Reshaping a minibinder against CinA

The target was competence/damage-inducible protein CinA from Atopobiaceae, possibly a single domain of it: MFSEEVLKEAQSVISDALASGITVASAESCTGGLVAGALTAISGSSSVLKGSVVSYTIEIKQKVLGVSKDIFDEPSLGAVSEPCAAQMASGVRDVIGSDIAVSVTGIAGPTGEEPGKPVGTVWFGINSKNFTHTVCKHFSGNREQVREAAVLQALQLIHEAIVKA

The starting design was an 80-residue minibinder: MEALVRQVAYVHSVAERKYRGLGEAEELRGAYEDAKRYAEEFFRAADAGDVARAEWLFDEFLRANRRFADRVKEYKRRHQ

Predicted complex (target, then binder):
Amino acid sequence: MFSEEVLKEAQSVISDALASGITVASAESCTGGLVAGALTAISGSSSVLKGSVVSYTIEIKQKVLGVSKDIFDEPSLGAVSEPCAAQMASGVRDVIGSDIAVSVTGIAGPTGEEPGKPVGTVWFGINSKNFTHTVCKHFSGNREQVREAAVLQALQLIHEAIVKA
Amino acid sequence: MEALVRQVAYVHSVAERKYRGLGEAEELRGAYEDAKRYAEEFFRAADAGDVARAEWLFDEFLRANRRFADRVKEYKRRHQ
């Protein structure tokens, strides 16, 4: 069940996407499909969300989304990194064929922190024909709270991209 | 039902502003009027409490509005 805040943001995304004739996609890791879930909770979403990829493992990020192997070979980068989020977003936009795509990859916890990446570190990518943008957030709270905050941030990024388009 | 009414009202208001902002171009009129017709029928069905018909018209409105939105994108591209 999604919070009122998440559902309100999802409603805004769907309404503005419908008004503009814009389609979206998501590439999700730590959120496990919850961004797509939040969007699909809204009437009219089938005209907006073309599809999503839950790329939970490194193998699927490479195979399905085309994320470069070099990112995973570099100790300072890996799955939770700026270039990975950027490539996940562009990869899913290309594979799905949407106007806009968001990606989410991070460490929801309670374990899994890495040097310089505490639990709650989440990278986002937002990609469209005319731009790529990435955002890093450090959310507090337990696993469920981090995942919900990540869903809200992803929806906000999609919404911002729709408004700028 | 109230959520659907608000959504149709919002989406159609954006379509109307775009149409008027483009000078009510003849090329866009047919698609705009189709979307407008479905919005009006939707509001009447919703006001009458005919949920099944309103839901069907919601879908028809979205399809018509999508065609209008696509025509607007093409129009702008040609008239840069």
């Amino acid at each position: 069940m999604f919070s009122e805040e998440v559902l309100k943001e999802a409603q805004s995304v769907i309404s503005d996407a419908l008004a503009s004739g814009i389609t979206v996609a998501s590439a999700e890791s730590c959120t496990g499909g919850l961004v797509a879930g939040a969007l699909t909770a809204i009437s009219g979403s089938s005209s907006v969300l073309k599809g999503s990829v839950v790329s939970y493992t490194i193998e699927i990020k490479q195979k399905v989304l085309g994320v470069s192997k070099d990112i995973f070979d570099e100790p300072s980068l890996g799955a939770v990194s700026e270039p990975c989020a950027a490539q996940m977003a562009s990869g899913v936009r290309d594979v799905i064929g949407s106007d806009i795509a968001v990606s989410v990859t991070g460490i929801a916890g309670p374990t899994g922190e890495e040097p310089g990446k505490p639990v709650g570190t989440v990278w986002f990518g937002i990609n469209s024909k005319n731009f790529t943008h990435t955002v890093c957030k450090h959310f507090s709270g337990n696993r469920e709270q981090v995942r919900e905050a990540a869903v809200l941030q992803a929806l906000q990024l999609i919404h911002e991209a729709i408004v700028k388009a | 039902m109230e959520a659907l009414v608000r959504q149709v009202a919002y989406v159609h208001s954006v379509a109307e502003r775009k149409y008027r902002g483009l000078g009510e171009a003849e090329e866009l009129r047919g698609a705009y009027e189709d979307a407008k017709r479905y919005a009006e029928e939707f509001f009447r069905a919703a006001d009458a409490g005919d949920v099944a018909r309103a839901e069907w018209l919601f879908d028809e409105f979205l399809r018509a509005n999508r065609r209008f939105a696509d025509r607007v994108k093409e129009y702008k591209r040609r008239h840069q």

The site comprised the target's helical residues Gln11, Ile14, Ser15, Asp16, Leu18, Ala19, Ser20 and Ser47, and its loop residues Gly21, Ile22, Ile42, Ser43 and Gly44. The binder faced it with helices 1 and 3. All structures and changes in binding described here were computed, and none was confirmed by measurement. Each mutant was built on the template, the best design up to that point.

The first mutant put lysine in place of Phe58, which lay against the target's Ser43 and Gly44, and glutamine in place of Ala69, which grazed its Ser20 and Gly21. There was reason to expect weaker binding. No reliable bound structure emerged, so neither of these long, polar helix 3 substitutions could be singled out.

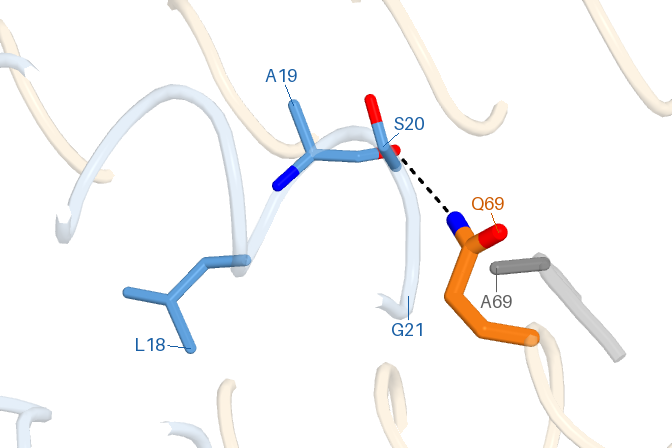
Glutamine in place of Ala69 near the target's Ser20 and Gly21, with the old side chain gray, the new one orange and target residues blue. In every panel, a dashed line is a polar contact in that particular model; the description keeps to bonds found in a majority of the models.

Next came serine in place of Lys18 and phenylalanine in place of Asn65, which hydrogen-bonded to the backbone of the target's Ala19 and Leu18, respectively. Predicted recognition deteriorated sharply, and the binder could not be placed with confidence. Lost hydrogen bonds or crowding by the new ring may have contributed.

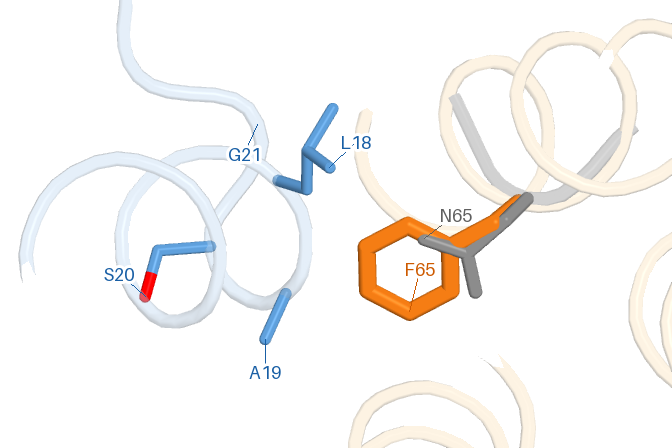
Phenylalanine in place of Asn65, laid onto the earlier design's pose beside the target's Leu18 and Ala19.

Tryptophan in place of Val11, which nestled against the target's Leu18 and Ala19, was paired with threonine in place of Ala69, near its Ser20 and Gly21. We would expect this mutant to bind more weakly than the template. Its position on the target was uncertain. Tryptophan may have been too bulky, though threonine's part was not tested separately.

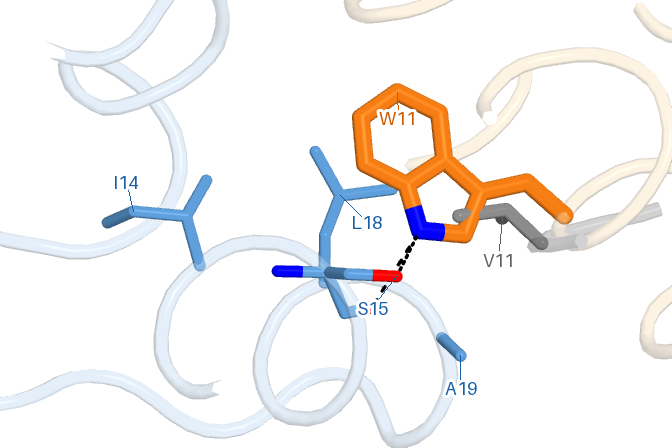
Tryptophan in place of Val11, with the target's Ile14, Ser15, Leu18 and Ala19.

Another mutant had histidine in place of Phe58, beside the target's Ser43 and Gly44, and arginine in place of Lys73, which hydrogen-bonded to the target's Gly21 backbone. It was predicted to bind tighter and became the template. His58 only brushed its loop, while Arg73 kept the backbone bond and formed a salt bridge with the target's Asp99. That charge pairing may have helped, but the mutations shared the credit.

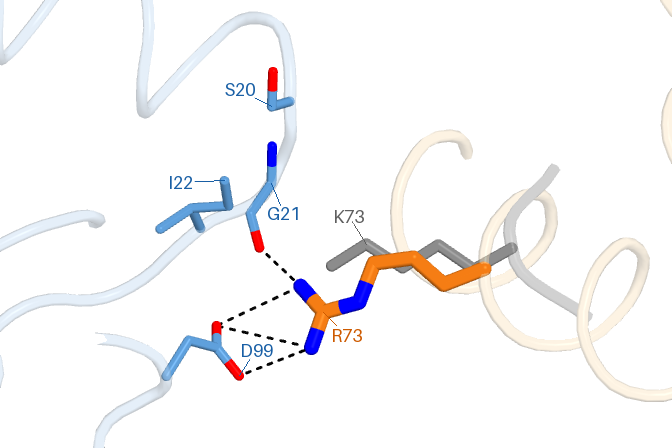
Arginine in place of Lys73, with the target's Gly21 and Asp99.

Glutamate was then tried in place of Gln7, which rested on the target's Leu18 and hydrogen-bonded to its Ser43 backbone. Modelled binding trailed far behind the template's, with no trustworthy pose. Glutamate has nearly the same shape, but it cannot normally donate a hydrogen bond, and its charge probably sat poorly against leucine.

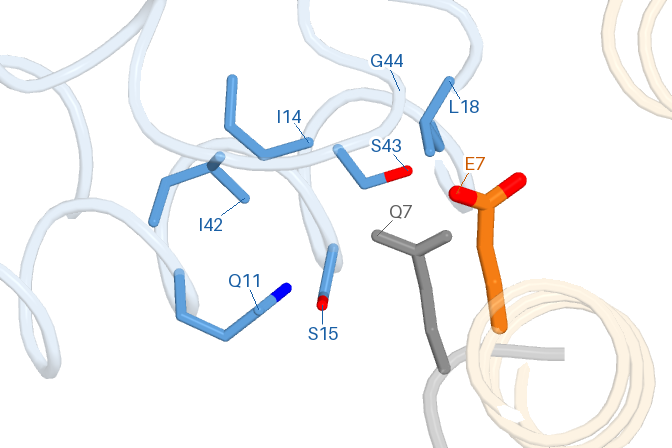
Glutamate in place of Gln7, near the target's Leu18 and Ser43.

With methionine in place of Leu62, another neighbor of the target's Leu18, computed binding declined. Met62 touched the same residue, so the contacts did not explain the loss. Perhaps the more flexible chain cost more to hold still.

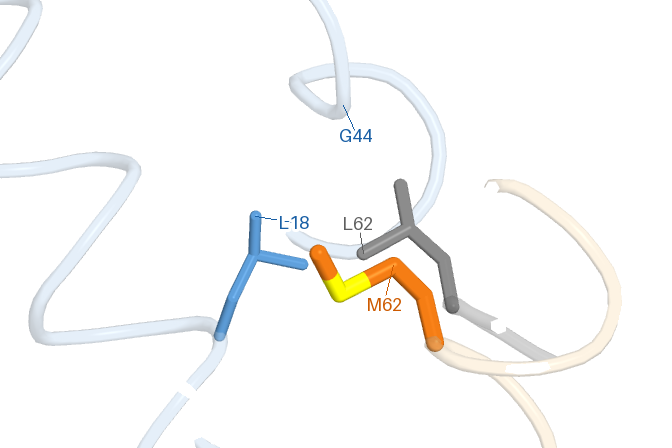
Methionine in place of Leu62, with the target's Leu18 and Gly44.

Valine in place of Ala69 enlarged a side chain that just reached the target's Ser20 and Gly21. This was expected to make binding much stronger, and the mutant became the template. Val69 also grazed the target's Ala19, and the binder's His58 settled against the target's Ser43, although Asn65 lost its bond to the target's Leu18. Such light contacts hardly explained so large a gain, but a compact, nonpolar group may have improved the fit.

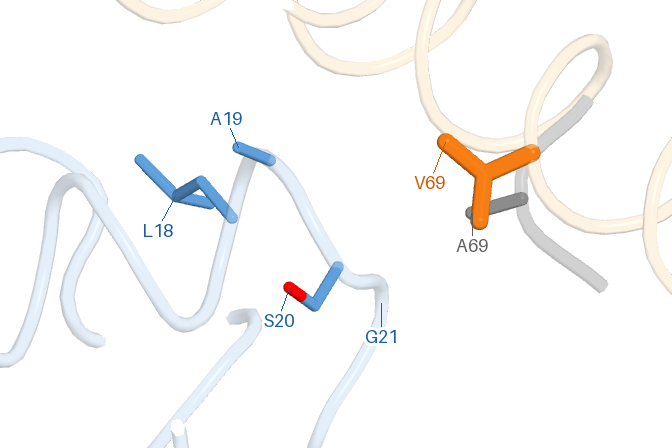
Valine in place of Ala69, facing the target's Ala19, Ser20 and Gly21.

Leucine in place of Lys18, which bonded to the target's Ala19 backbone, came with lysine in place of Leu62, which leaned on the target's Leu18. Predicted recognition worsened. The binder's new leucine found no lasting partner. Lys62 kept the old contact, reached the target's Gly44 and hydrogen-bonded to its Ser46 and Ser47. Asn65 regained its bond, while His58 slipped off the target's Ser43. The new polar contacts may not have repaid the cost of putting a charge beside leucine.

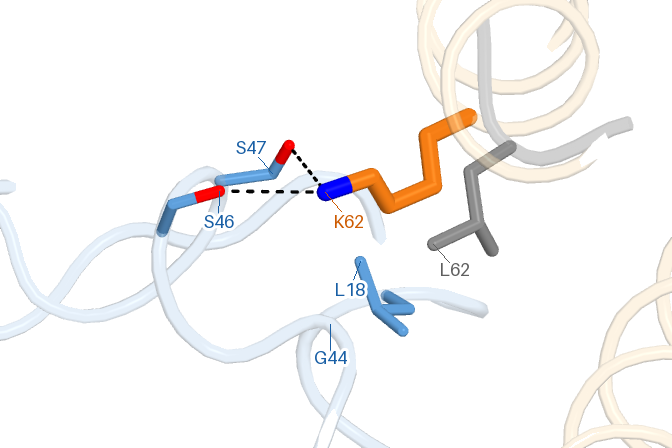
Lysine in place of Leu62, with the target's Leu18, Gly44, Ser46 and Ser47.

Lysine then returned in place of Arg73, which by now lay against the target's Gly21 and bonded to the backbone of its Ser20 and Gly21, without the salt bridge. We would expect stronger binding from this mutant, which became the template. Lys73 kept the backbone bonds, so the contacts left the gain unexplained. Arginine's value may have depended on its surroundings, or the earlier gain may have come from His58.

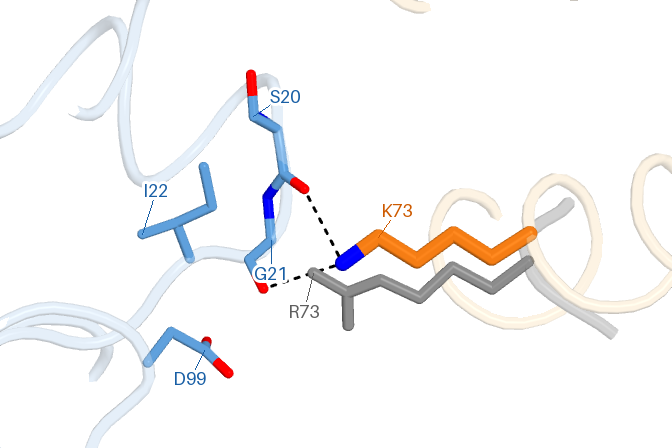
Lysine in place of Arg73, with the target's Ser20, Gly21 and Asp99.

Aspartate in place of Gln7 altered the contact with the target's Leu18 and Ser43. Against the template, this mutant was predicted to bind far more weakly, and no dependable pose was found. Like glutamate, aspartate brought a charge and no donor, and its shorter reach probably did not help.

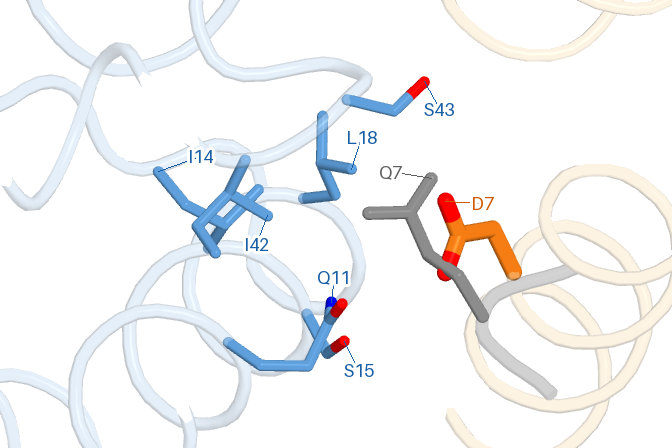
Aspartate in place of Gln7, near the target's Leu18 and Ser43.

Asparagine in place of Tyr10 accompanied serine in place of Lys73. The tyrosine had covered the target's Ser15 and Asp16 and hydrogen-bonded to the latter, while the lysine held the target's Ser20 and Gly21 backbone. Modelled binding fell far short of the template's. Asn10 hydrogen-bonded to the target's Ser15 and Asp16, and Gln7 gained contact with that serine, but Ser73 had no stable partner. Losing the ring's surface, the lysine's reach or both likely mattered.

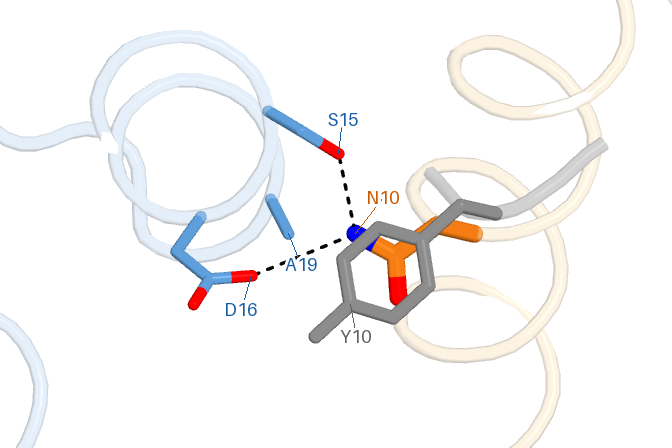
Asparagine in place of Tyr10, with the target's Ser15, Asp16 and Ala19.

The next mutant carried valine in place of Leu4, which skimmed the target's Ser43, and tyrosine in place of His58, which pressed against it. Computed binding improved, and both mutations entered the template. Val4 remained peripheral, while Tyr58 kept the packing and added hydrogen bonds to the backbone of the target's Ser43 and Gly44. A ring bearing a hydroxyl plausibly suited this exposed loop, though tyrosine was never tested alone.

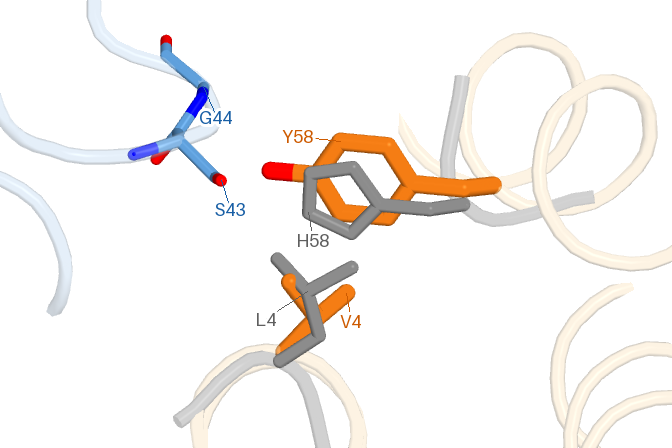
Tyrosine in place of His58 and valine in place of Leu4, with the target's Ser43 and Gly44.

Arginine in place of Glu24 reversed a charge in a binder loop that had no persistent contact with the target. Binding was expected to be neither stronger nor weaker, and the template stayed. Arg24 found no partner either, probably being too distant to matter.

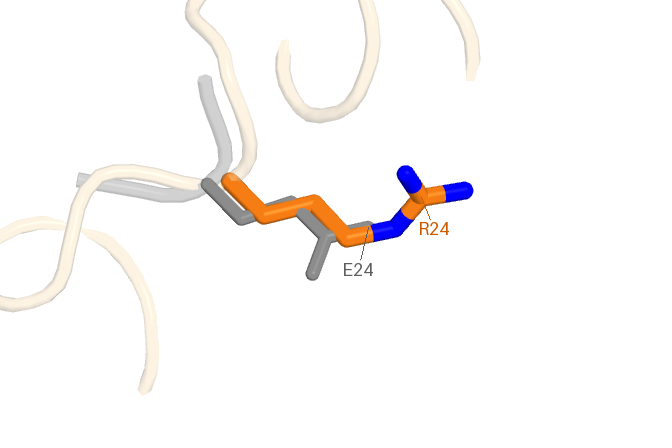
Arginine in place of Glu24, with no target residue close enough to draw.

Isoleucine in place of Val4, at the edge of the target's Ser43, was combined with asparagine in place of Gln7, which bridged the target's Leu18 and Ser43. Predicted recognition deteriorated greatly. Ile4 sat more firmly against that serine, but Asn7 traded glutamine's contacts for a hydrogen bond to the target's Ser15, and Tyr58 lost its bond to the target's Gly44. The shorter amide seemed unable to span the gap, although isoleucine may have contributed.

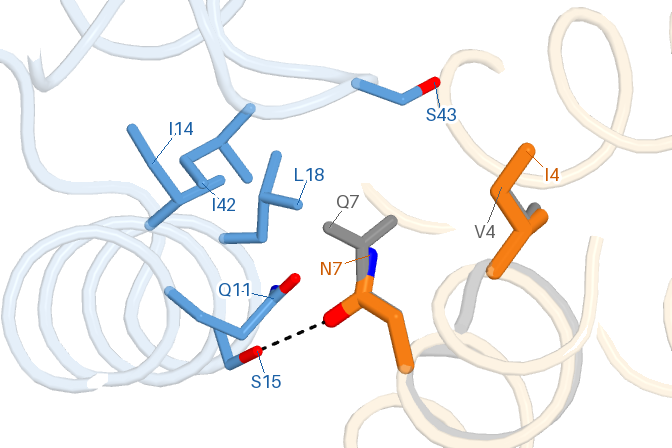
Asparagine in place of Gln7 and isoleucine in place of Val4, with the target's Ser15, Leu18 and Ser43.

Phenylalanine in place of Lys18 replaced the side chain bonded to the target's Ala19 backbone. We would expect binding on par with the template, which was retained. Phe18 merely brushed that alanine, suggesting that the hydrogen bond was dispensable here.

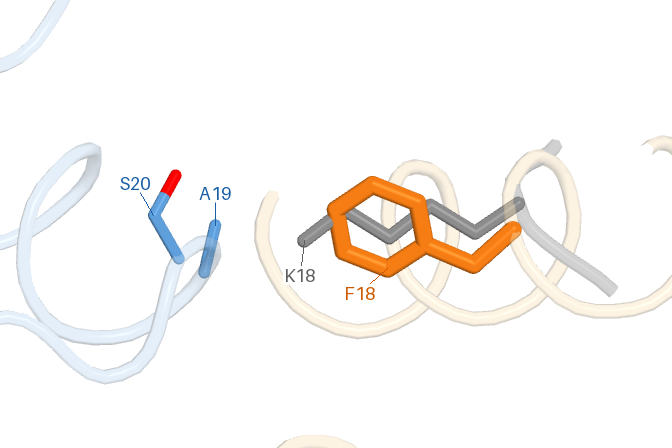
Phenylalanine in place of Lys18, near the target's Ala19 and Ser20.

Alanine in place of Val11 trimmed the side chain resting on the target's Leu18 and Ala19. This mutant was predicted to bind much more weakly, and its pose was unresolved. Removing valine's methyl groups probably left a gap in the hydrophobic contact.

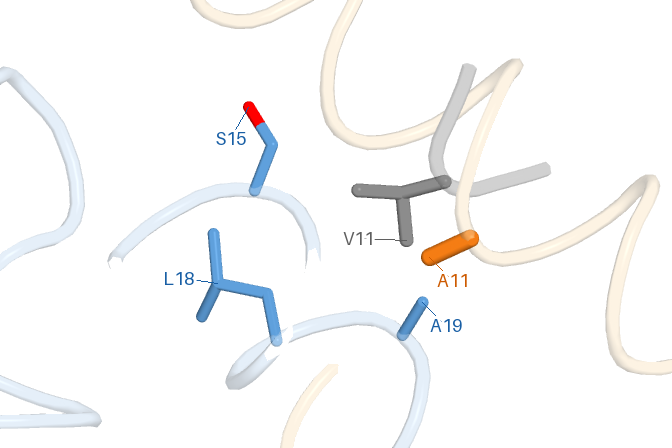
Alanine in place of Val11, with the target's Ser15, Leu18 and Ala19.

The best design overall differed from the start by Val4, Tyr58 and Val69. It had a confidently modelled interface and far better predicted binding: MEAVVRQVAYVHSVAERKYRGLGEAEELRGAYEDAKRYAEEFFRAADAGDVARAEWLYDEFLRANRRFVDRVKEYKRRHQ

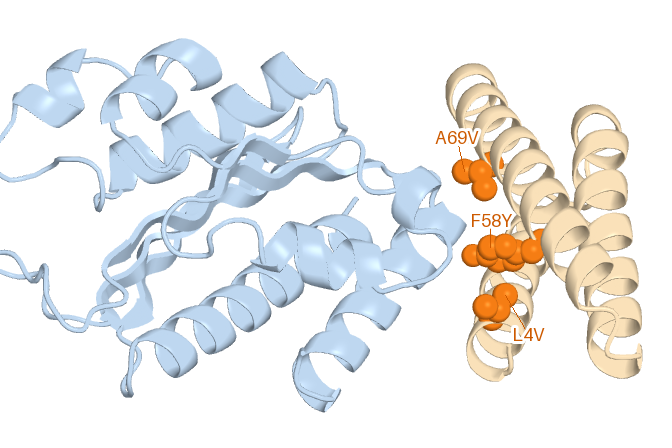
The final complex, with the target pale blue, the binder pale orange and side chains that differ from the start as orange spheres.

For this target, the predictions favored a snug nonpolar center over its Leu18 and Ala19, supplied by the binder's Val11 and Leu62 with support from the unvaried Val14. Nearby, they favored compact Val69 against the target's Ser20. Around that center, the preferred binder residues combined reach with hydrogen bonding: Gln7 and Tyr58 for the backbone of the target's Ser43 loop, Tyr10 for its Asp16, and Lys73 for the backbone of its Ser20 and Gly21. Binder positions 18 and 24 each tolerated a very different side chain.

The predictions argued most clearly against an acid at binder position 7, alanine at 11 and, less strongly, methionine at 62. Paired mutations gave less certain warnings against shortening 7, 10 or 73, adding bulk at 11 or 65, placing lysine at 58 or 62, and making 69 polar.